Changing a nanobody against a bacterial flavin reductase-like protein

The target is a bacterial flavin reductase-like domain-containing protein: MKELNIMEATVLTSPNPLTLICSLNEDGTTNLAPICFVSYLSFNPPMVGFAAGKQSHTGKRVRETGKVIVTVPGKDLSQAIMACGSSTGASCHKVEENHIEMTSVEGSDIQIPTDTRLAMVATLQQSVEVGDHILHICQVDKFLGDDSKEGLYAWNGFGKVAPAKED

The starting nanobody, numbered sequentially, is: QVQLQESGGGLVQPGGSLRLSCAASGSNFEEYIMGWYRQPPGKQREWVATINTEGTPEYADSVKGRFAISRDNAKNTVYLQMNDLKPEDTAVYYCNAYSDFGMSWGQGTQVTVSS

A model of the two together, with the target as the first chain:
Amino acid sequence: MKELNIMEATVLTSPNPLTLICSLNEDGTTNLAPICFVSYLSFNPPMVGFAAGKQSHTGKRVRETGKVIVTVPGKDLSQAIMACGSSTGASCHKVEENHIEMTSVEGSDIQIPTDTRLAMVATLQQSVEVGDHILHICQVDKFLGDDSKEGLYAWNGFGKVAPAKED
Amino acid sequence: QVQLQESGGGLVQPGGSLRLSCAASGSNFEEYIMGWYRQPPGKQREWVATINTEGTPEYADSVKGRFAISRDNAKNTVYLQMNDLKPEDTAVYYCNAYSDFGMSWGQGTQVTVSS
Repeated sequence: MKELNIMEATVLTSPNPLTLICSLNEDGTTNLAPICFVSYLSFNPPMVGFAAGKQSHTGKRVRETGKVIVTVPGKDLSQAIMACGSSTGASCHKVEENHIEMTSVEGSDIQIPTDTRLAMVATLQQSVEVGDHILHICQVDKFLGDDSKEGLYAWNGFGKVAPAKED
Repeated sequence: QVQLQESGGGLVQPGGSLRLSCAASGSNFEEYIMGWYRQPPGKQREWVATINTEGTPEYADSVKGRFAISRDNAKNTVYLQMNDLKPEDTAVYYCNAYSDFGMSWGQGTQVTVSS
């Protein structure tokens, strides 16, 4: 066993979970942020958590609106996801700049990419500071799925986006 | 993903100095932890220095007191000032950026310390 720093450890947990967090900008458009710090937290009620940096635009909008859609992106979004991860929604319109096709979700002002494997329409219940991140604890109000779409994961720590590899 | 480009490597005599630069693309540079790693000839890549989002540096024991990492968020650039260079500092030096999503490596810049 060799002592590692956290970067080296994230390589060894690859493939890491990957989500595309959808939130509502102040102008009513949808913001997209790739986030790997995600987990199911409860079955009853169904709950999901994600952690975003303390200064994250996505985290701020989720805490201000109390609403979020946590998605598992489809395979064809890989390039758009990598582009979204190199900019902030505070200073750019990621959907328009990356030509991401979006669709509406009934009962929500937040849109999702059409190329979505799973959407968790959720309401923020609590947020907790955890080191340099904030954990957003959300109750899932509705699950929407399309299992015909192959999902994406983070590889090489958080540096590469690809489907899972099967034997 | 953020793209990284190193510069400033070269040939230097023992006791000399070099300053490496790493330019990053992207509007979220200040959210990345930046670092320098090196790969000596025939050896594995090893950590040299890291600077967090608040500007706090950390160093490997082998370079403490000789190397200084800094960042300029307005220029999307991280620097490694290398002083009192020794032959064992000869390596390809790589810039690295990572966050809760996104990890990138530069292509590397050669530093050769030759007596």

Every structure and effect described here comes from computer prediction, with nothing measured.

The first step is N28I. The binder's Asn28, in CDR1, hydrogen-bonds to the backbone of target Gly85 and rests against Ser86 and Ser87. True or false: the change costs predicted binding?

Prediction: True, binding is lost. The model finds no reliable placement for the variant, possibly because isoleucine cannot supply that hydrogen bond.

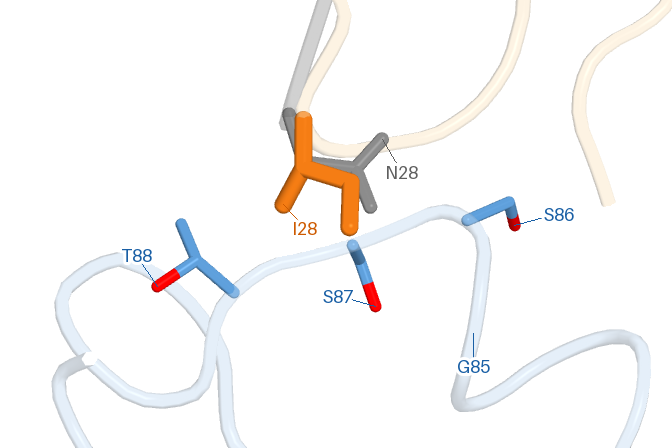
N28I is overlaid on the parent's pose near target Gly85 to Thr88, with the old side chain gray, the new one orange and target residues blue. These views use one predicted model apiece and draw its polar contacts as dashes; the discussion ignores those that don't recur across predictions.

Phe101, in the binder's CDR3, nestles among target Leu18, Pro34, Cys36, Ile81, Met82, Gly85 and Val161. Does F101R give better predicted affinity than the parent sequence has?

Prediction: No, poorer affinity, and no dependable pose. This largely nonpolar pocket probably offers little to offset burying a charge.

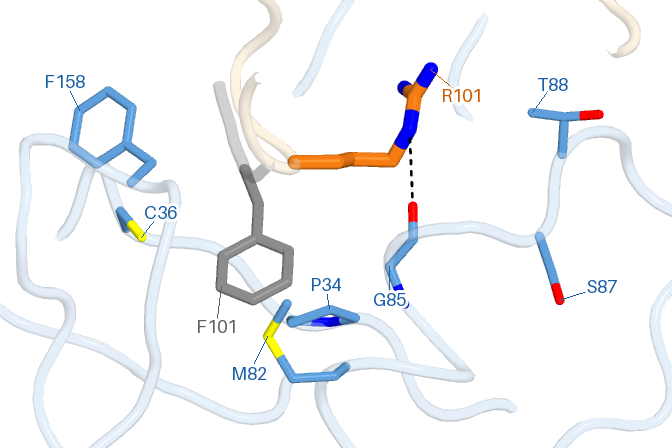
F101R is shown with target Pro34, Cys36, Met82 and Phe158.

Next come Y32N in CDR1 and S99R in CDR3. Tyr32 only grazes target Gly85, and Ser99 grazes target Phe158. Do you expect the pair to push affinity up or down?

Prediction: Up, and this becomes the parent sequence. Asn32 makes no lasting contact, while Arg99 hydrogen-bonds to the backbone of target Gly85. That bond may help, though neither change is tested alone.

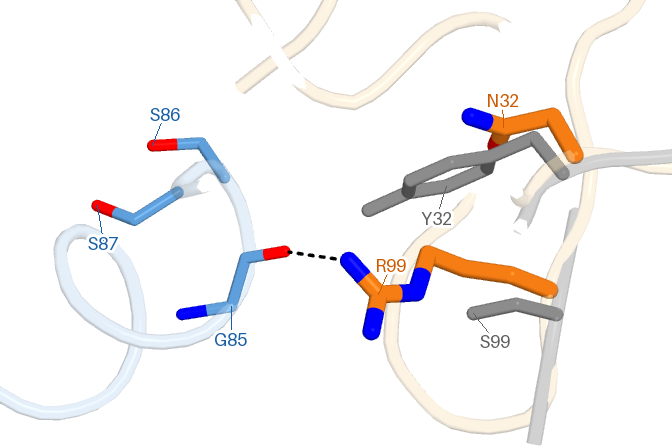
S99R and Y32N are shown with target Gly85, Ser86 and Ser87.

Now consider E31H with G102W. Glu31, in CDR1, brushes target Thr88, and Gly102, in CDR3, forms a backbone-to-backbone hydrogen bond with target Phe158. True or false: the pair weakens modelled binding?

Prediction: True, by a large margin, and the pose becomes uncertain. Tryptophan may not fit where the backbones meet, but His31 could also contribute.

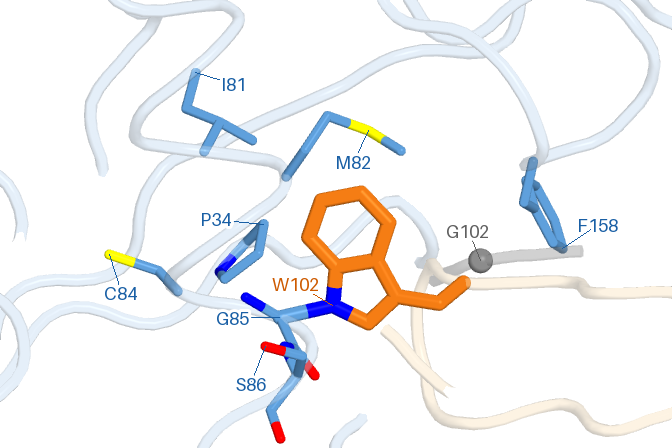
G102W is shown with target Pro34, Ile81, Met82 and Phe158.

The binder's Asp100, in CDR3, lies against target Phe37 and His133 and hydrogen-bonds to the histidine. Does D100V improve on the parent's predicted affinity?

Prediction: No, affinity is far poorer, with no trustworthy pose. Valine is similar in size but cannot accept a hydrogen bond, suggesting that polarity matters here.

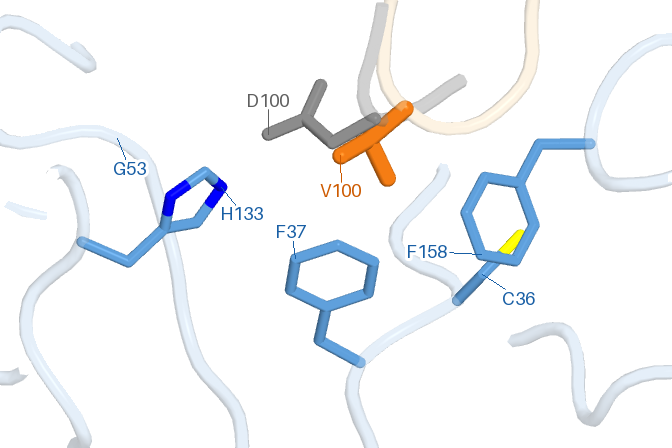
D100V is overlaid on the parent's pose beside target Phe37 and His133.

This step combines S27M and R99E. Ser27, in CDR1, skims target Ser86, Ser87 and Thr88, while Arg99 bonds to the target's Gly85 backbone. Which way would you expect affinity to move?

Prediction: Down, steeply, and the model cannot place the binder with confidence. Glutamate cannot donate a hydrogen bond to a backbone carbonyl as arginine can, although Met27 may share responsibility.

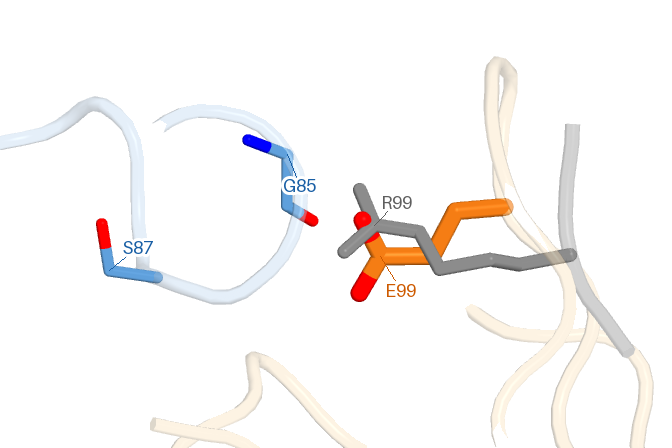
R99E is shown with target Gly85 and Ser87.

F101T and M103F both alter CDR3, where Phe101 fills its pocket and Met103 leans on target Asn156. True or false: together they reduce predicted binding?

Prediction: True, binding is lost, and no convincing pose emerges. Threonine probably leaves much of the pocket empty, and the separate effect of Phe103 is unknown.

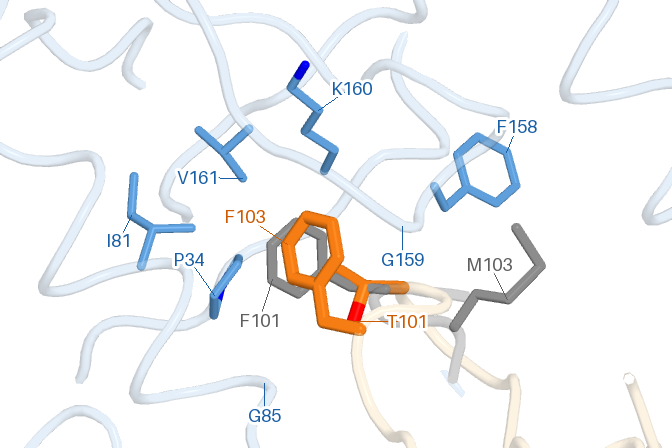
F101T and M103F are shown with target Pro34, Ile81, Phe158 and Val161.

In the current parent, CDR3's Tyr98 sits against target Met7, Thr10 and Phe158 and hydrogen-bonds to Thr10. Does Y98F give better modelled affinity?

Prediction: Yes, better affinity, and the change is kept. Phe98 touches the same three residues without the hydrogen bond. Perhaps that bond does not repay the cost of drawing the hydroxyl out of water.

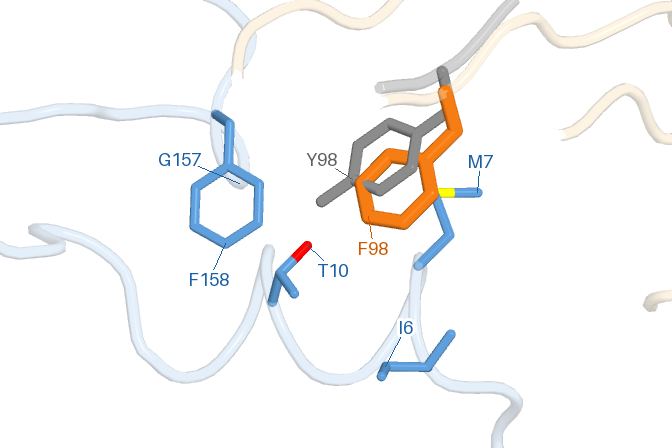
Y98F is shown with target Met7, Thr10 and Phe158.

D100F puts an aromatic ring in place of the aspartate that contacts target Phe37 and bonds to His133. In your opinion, does predicted affinity rise or fall?

Prediction: It falls a long way, leaving no credible pose. Like valine, phenylalanine gives up both the charge and the hydrogen bond, which aromatic neighbours apparently cannot make up for.

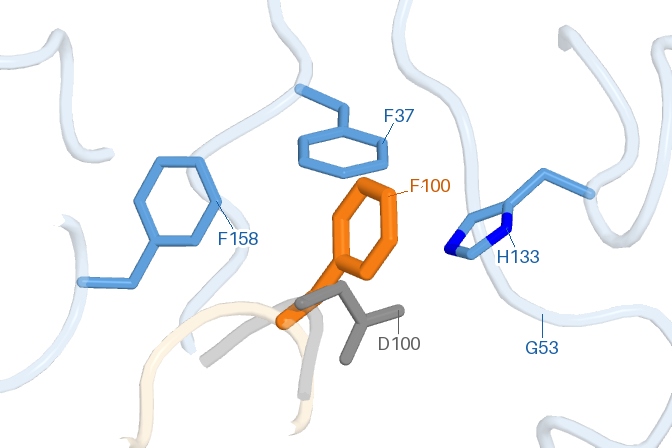
D100F is overlaid on the parent's pose near target Phe37, Gly53 and His133.

T50I changes a CDR2 threonine that scarcely reaches target Asn5. True or false: this costs the binder some predicted binding?

Prediction: False; it gains binding, and Ile50 joins the parent sequence. The larger side chain now rests against Asn5, and the closer fit plausibly explains the gain. It comes even though binder Asp61 now lies near target Glu3, another negative charge.

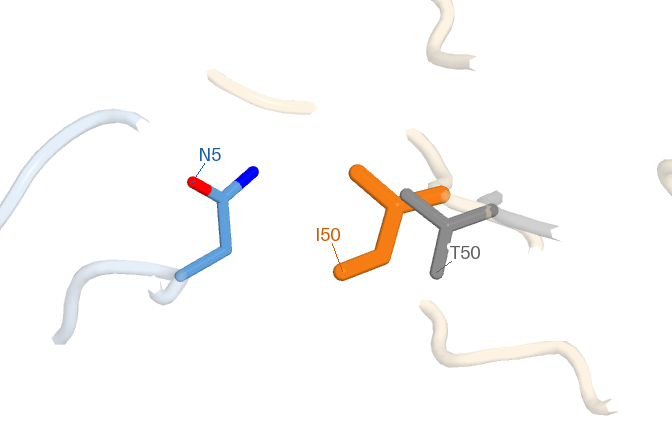
T50I is shown with target Asn5.

F101M places a flexible, nonpolar side chain where the binder's ring meets target Leu18, Pro34, Met82 and their neighbours. Does it beat the parent's predicted affinity?

Prediction: No, affinity is much poorer, and the binder has no clear placement. Greasiness alone seems insufficient, so the pocket probably favors the ring's flat, rigid shape.

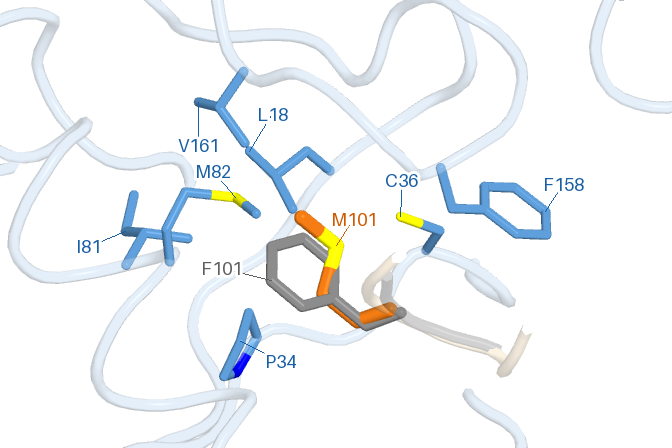
F101M is shown with target Leu18, Pro34, Cys36, Ile81, Met82 and Val161.

Take N96I and F98W together, both in CDR3. Asn96 lightly touches target Met7, and Phe98 lies against target Met7, Thr10 and Phe158. Would you expect affinity to go up or down?

Prediction: Down, sharply. Ile96 still only grazes Met7, while Trp98 trades Thr10 for target Gly157. Elsewhere, binder Glu31 meets target Gln55, binder Thr53 bonds to target Asp132, and the Asp61 repulsion disappears. However, framework Tyr37 loses its bond to target Asn5 and its contact with Glu8. The larger ring may shift the whole binder, though the two changes cannot be separated.

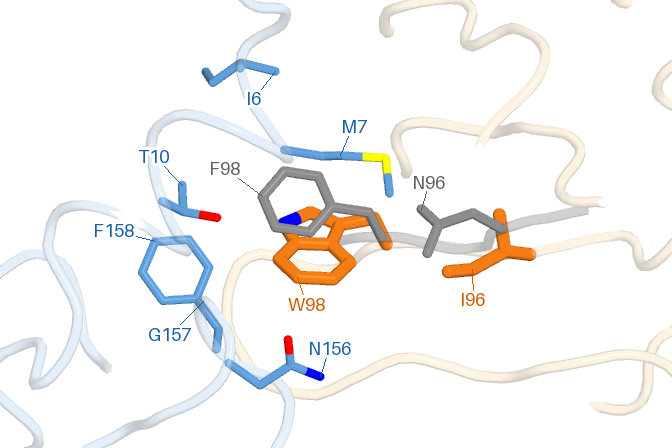
F98W and N96I are shown with target Met7, Thr10, Gly157 and Phe158.

F98L and G102R replace the ring beside target Met7, Thr10 and Phe158 and the glycine that pairs with the target's Phe158 backbone. True or false: modelled binding suffers?

Prediction: True, severely, and the pose is unresolved. Arginine may crowd the backbone pairing, as tryptophan may have, and leucine may cover the Met7 surface less well.

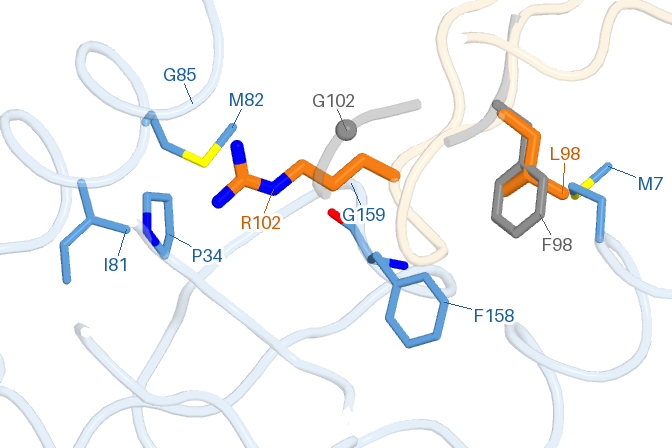
G102R and F98L are overlaid on the parent's pose near target Met7, Met82 and Phe158.

In CDR1, S27Y is paired with N32Y, which restores the original tyrosine. Ser27 now hydrogen-bonds to the backbone of target Ser86, and Asn32 has no stable partner. Is predicted affinity better than the parent's?

Prediction: Yes, and both changes are carried forward. Tyr27 just brushes Ser86, and Tyr32 has no consistent target contact, so the contacts do not explain the gain.

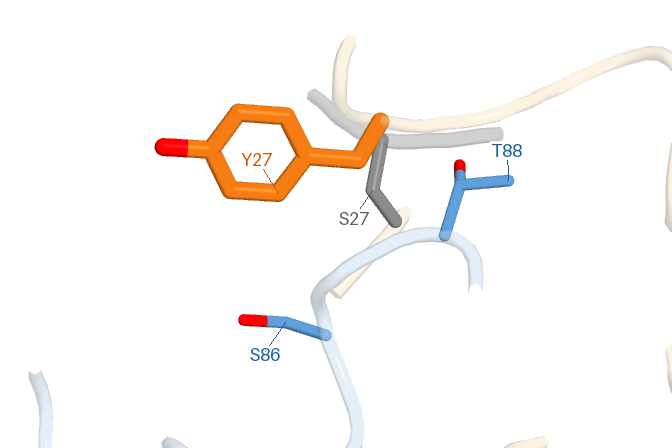
S27Y is shown with target Ser86 and Thr88.

F98Y returns the hydroxyl to the binder's Phe98, which in this parent rests on target Met7. What is your view: does predicted affinity go up or down?

Prediction: Down, by a lot. Tyr98 touches target Met7 and Phe158 and hydrogen-bonds to Thr10 and the Phe158 backbone. These added contacts do not account for the loss, but the result agrees with the earlier preference for phenylalanine.

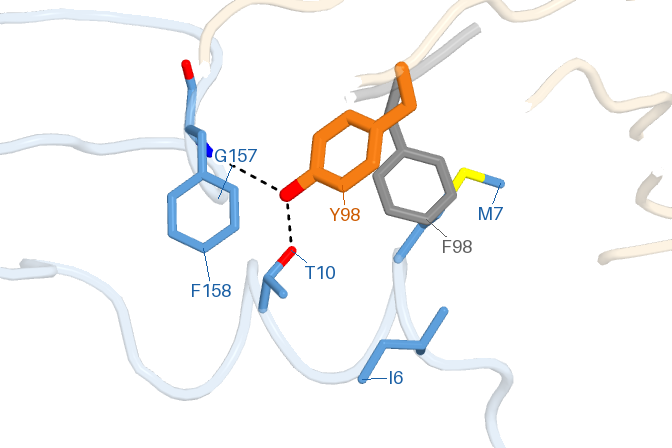
F98Y is shown with target Met7, Thr10 and Phe158.

D100N and F101Q put amides in place of the aspartate bonded to target His133 and the phenylalanine in the pocket. True or false: the pair lowers predicted binding?

Prediction: True, greatly, with no well-defined pose. Glutamine is probably too polar for the pocket, so this step cannot tell us whether Asn100 alone would be tolerated.

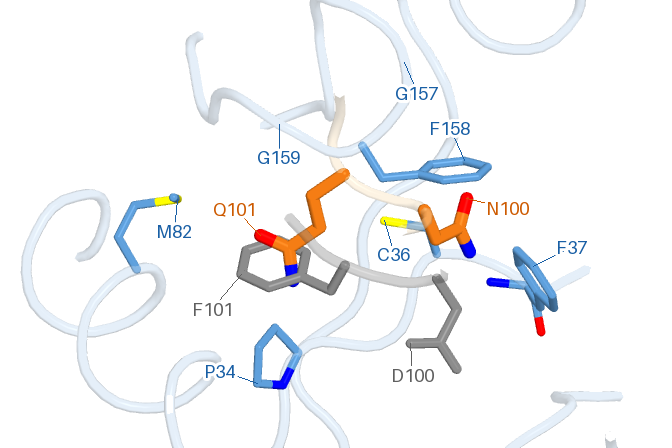
F101Q and D100N are overlaid on the parent's pose near target Pro34, Cys36, Phe37 and Met82.

The best design overall carries S27Y, T50I, Y98F and S99R, has a confidently modelled interface, and is predicted to bind far better than the start: QVQLQESGGGLVQPGGSLRLSCAASGYNFEEYIMGWYRQPPGKQREWVAIINTEGTPEYADSVKGRFAISRDNAKNTVYLQMNDLKPEDTAVYYCNAFRDFGMSWGQGTQVTVSS

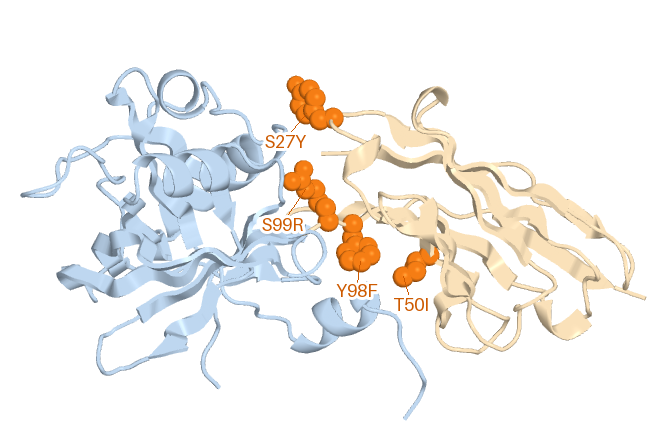
The final complex shows the target in pale blue, the binder in pale orange and the changed side chains as orange spheres.

The predictions favor an intact CDR3 core: phenylalanine at binder position 101 for the nonpolar pocket, aspartate at 100 for target His133, and glycine at 102 against the target's Phe158 backbone. At 98 they prefer phenylalanine to tyrosine, despite tyrosine's extra hydrogen bonds. Asn28 and Arg99 are worth keeping, although neither is a steady contact in the final model and Arg99 is never tested alone.

A second patch lies near the target's N-terminus. There the predictions favor Ile50 against target Asn5, alongside framework Tyr37, Arg45, Trp47 and Trp105, which together cover target Lys2, Leu4, Asn5, Met7 and Glu8. They argue against nonpolar residues at binder position 100, against charged, polar or flexible replacements at 101 and, less certainly because those changes come in pairs, against bulk at 102, tryptophan or leucine at 98 and a negative charge at 99.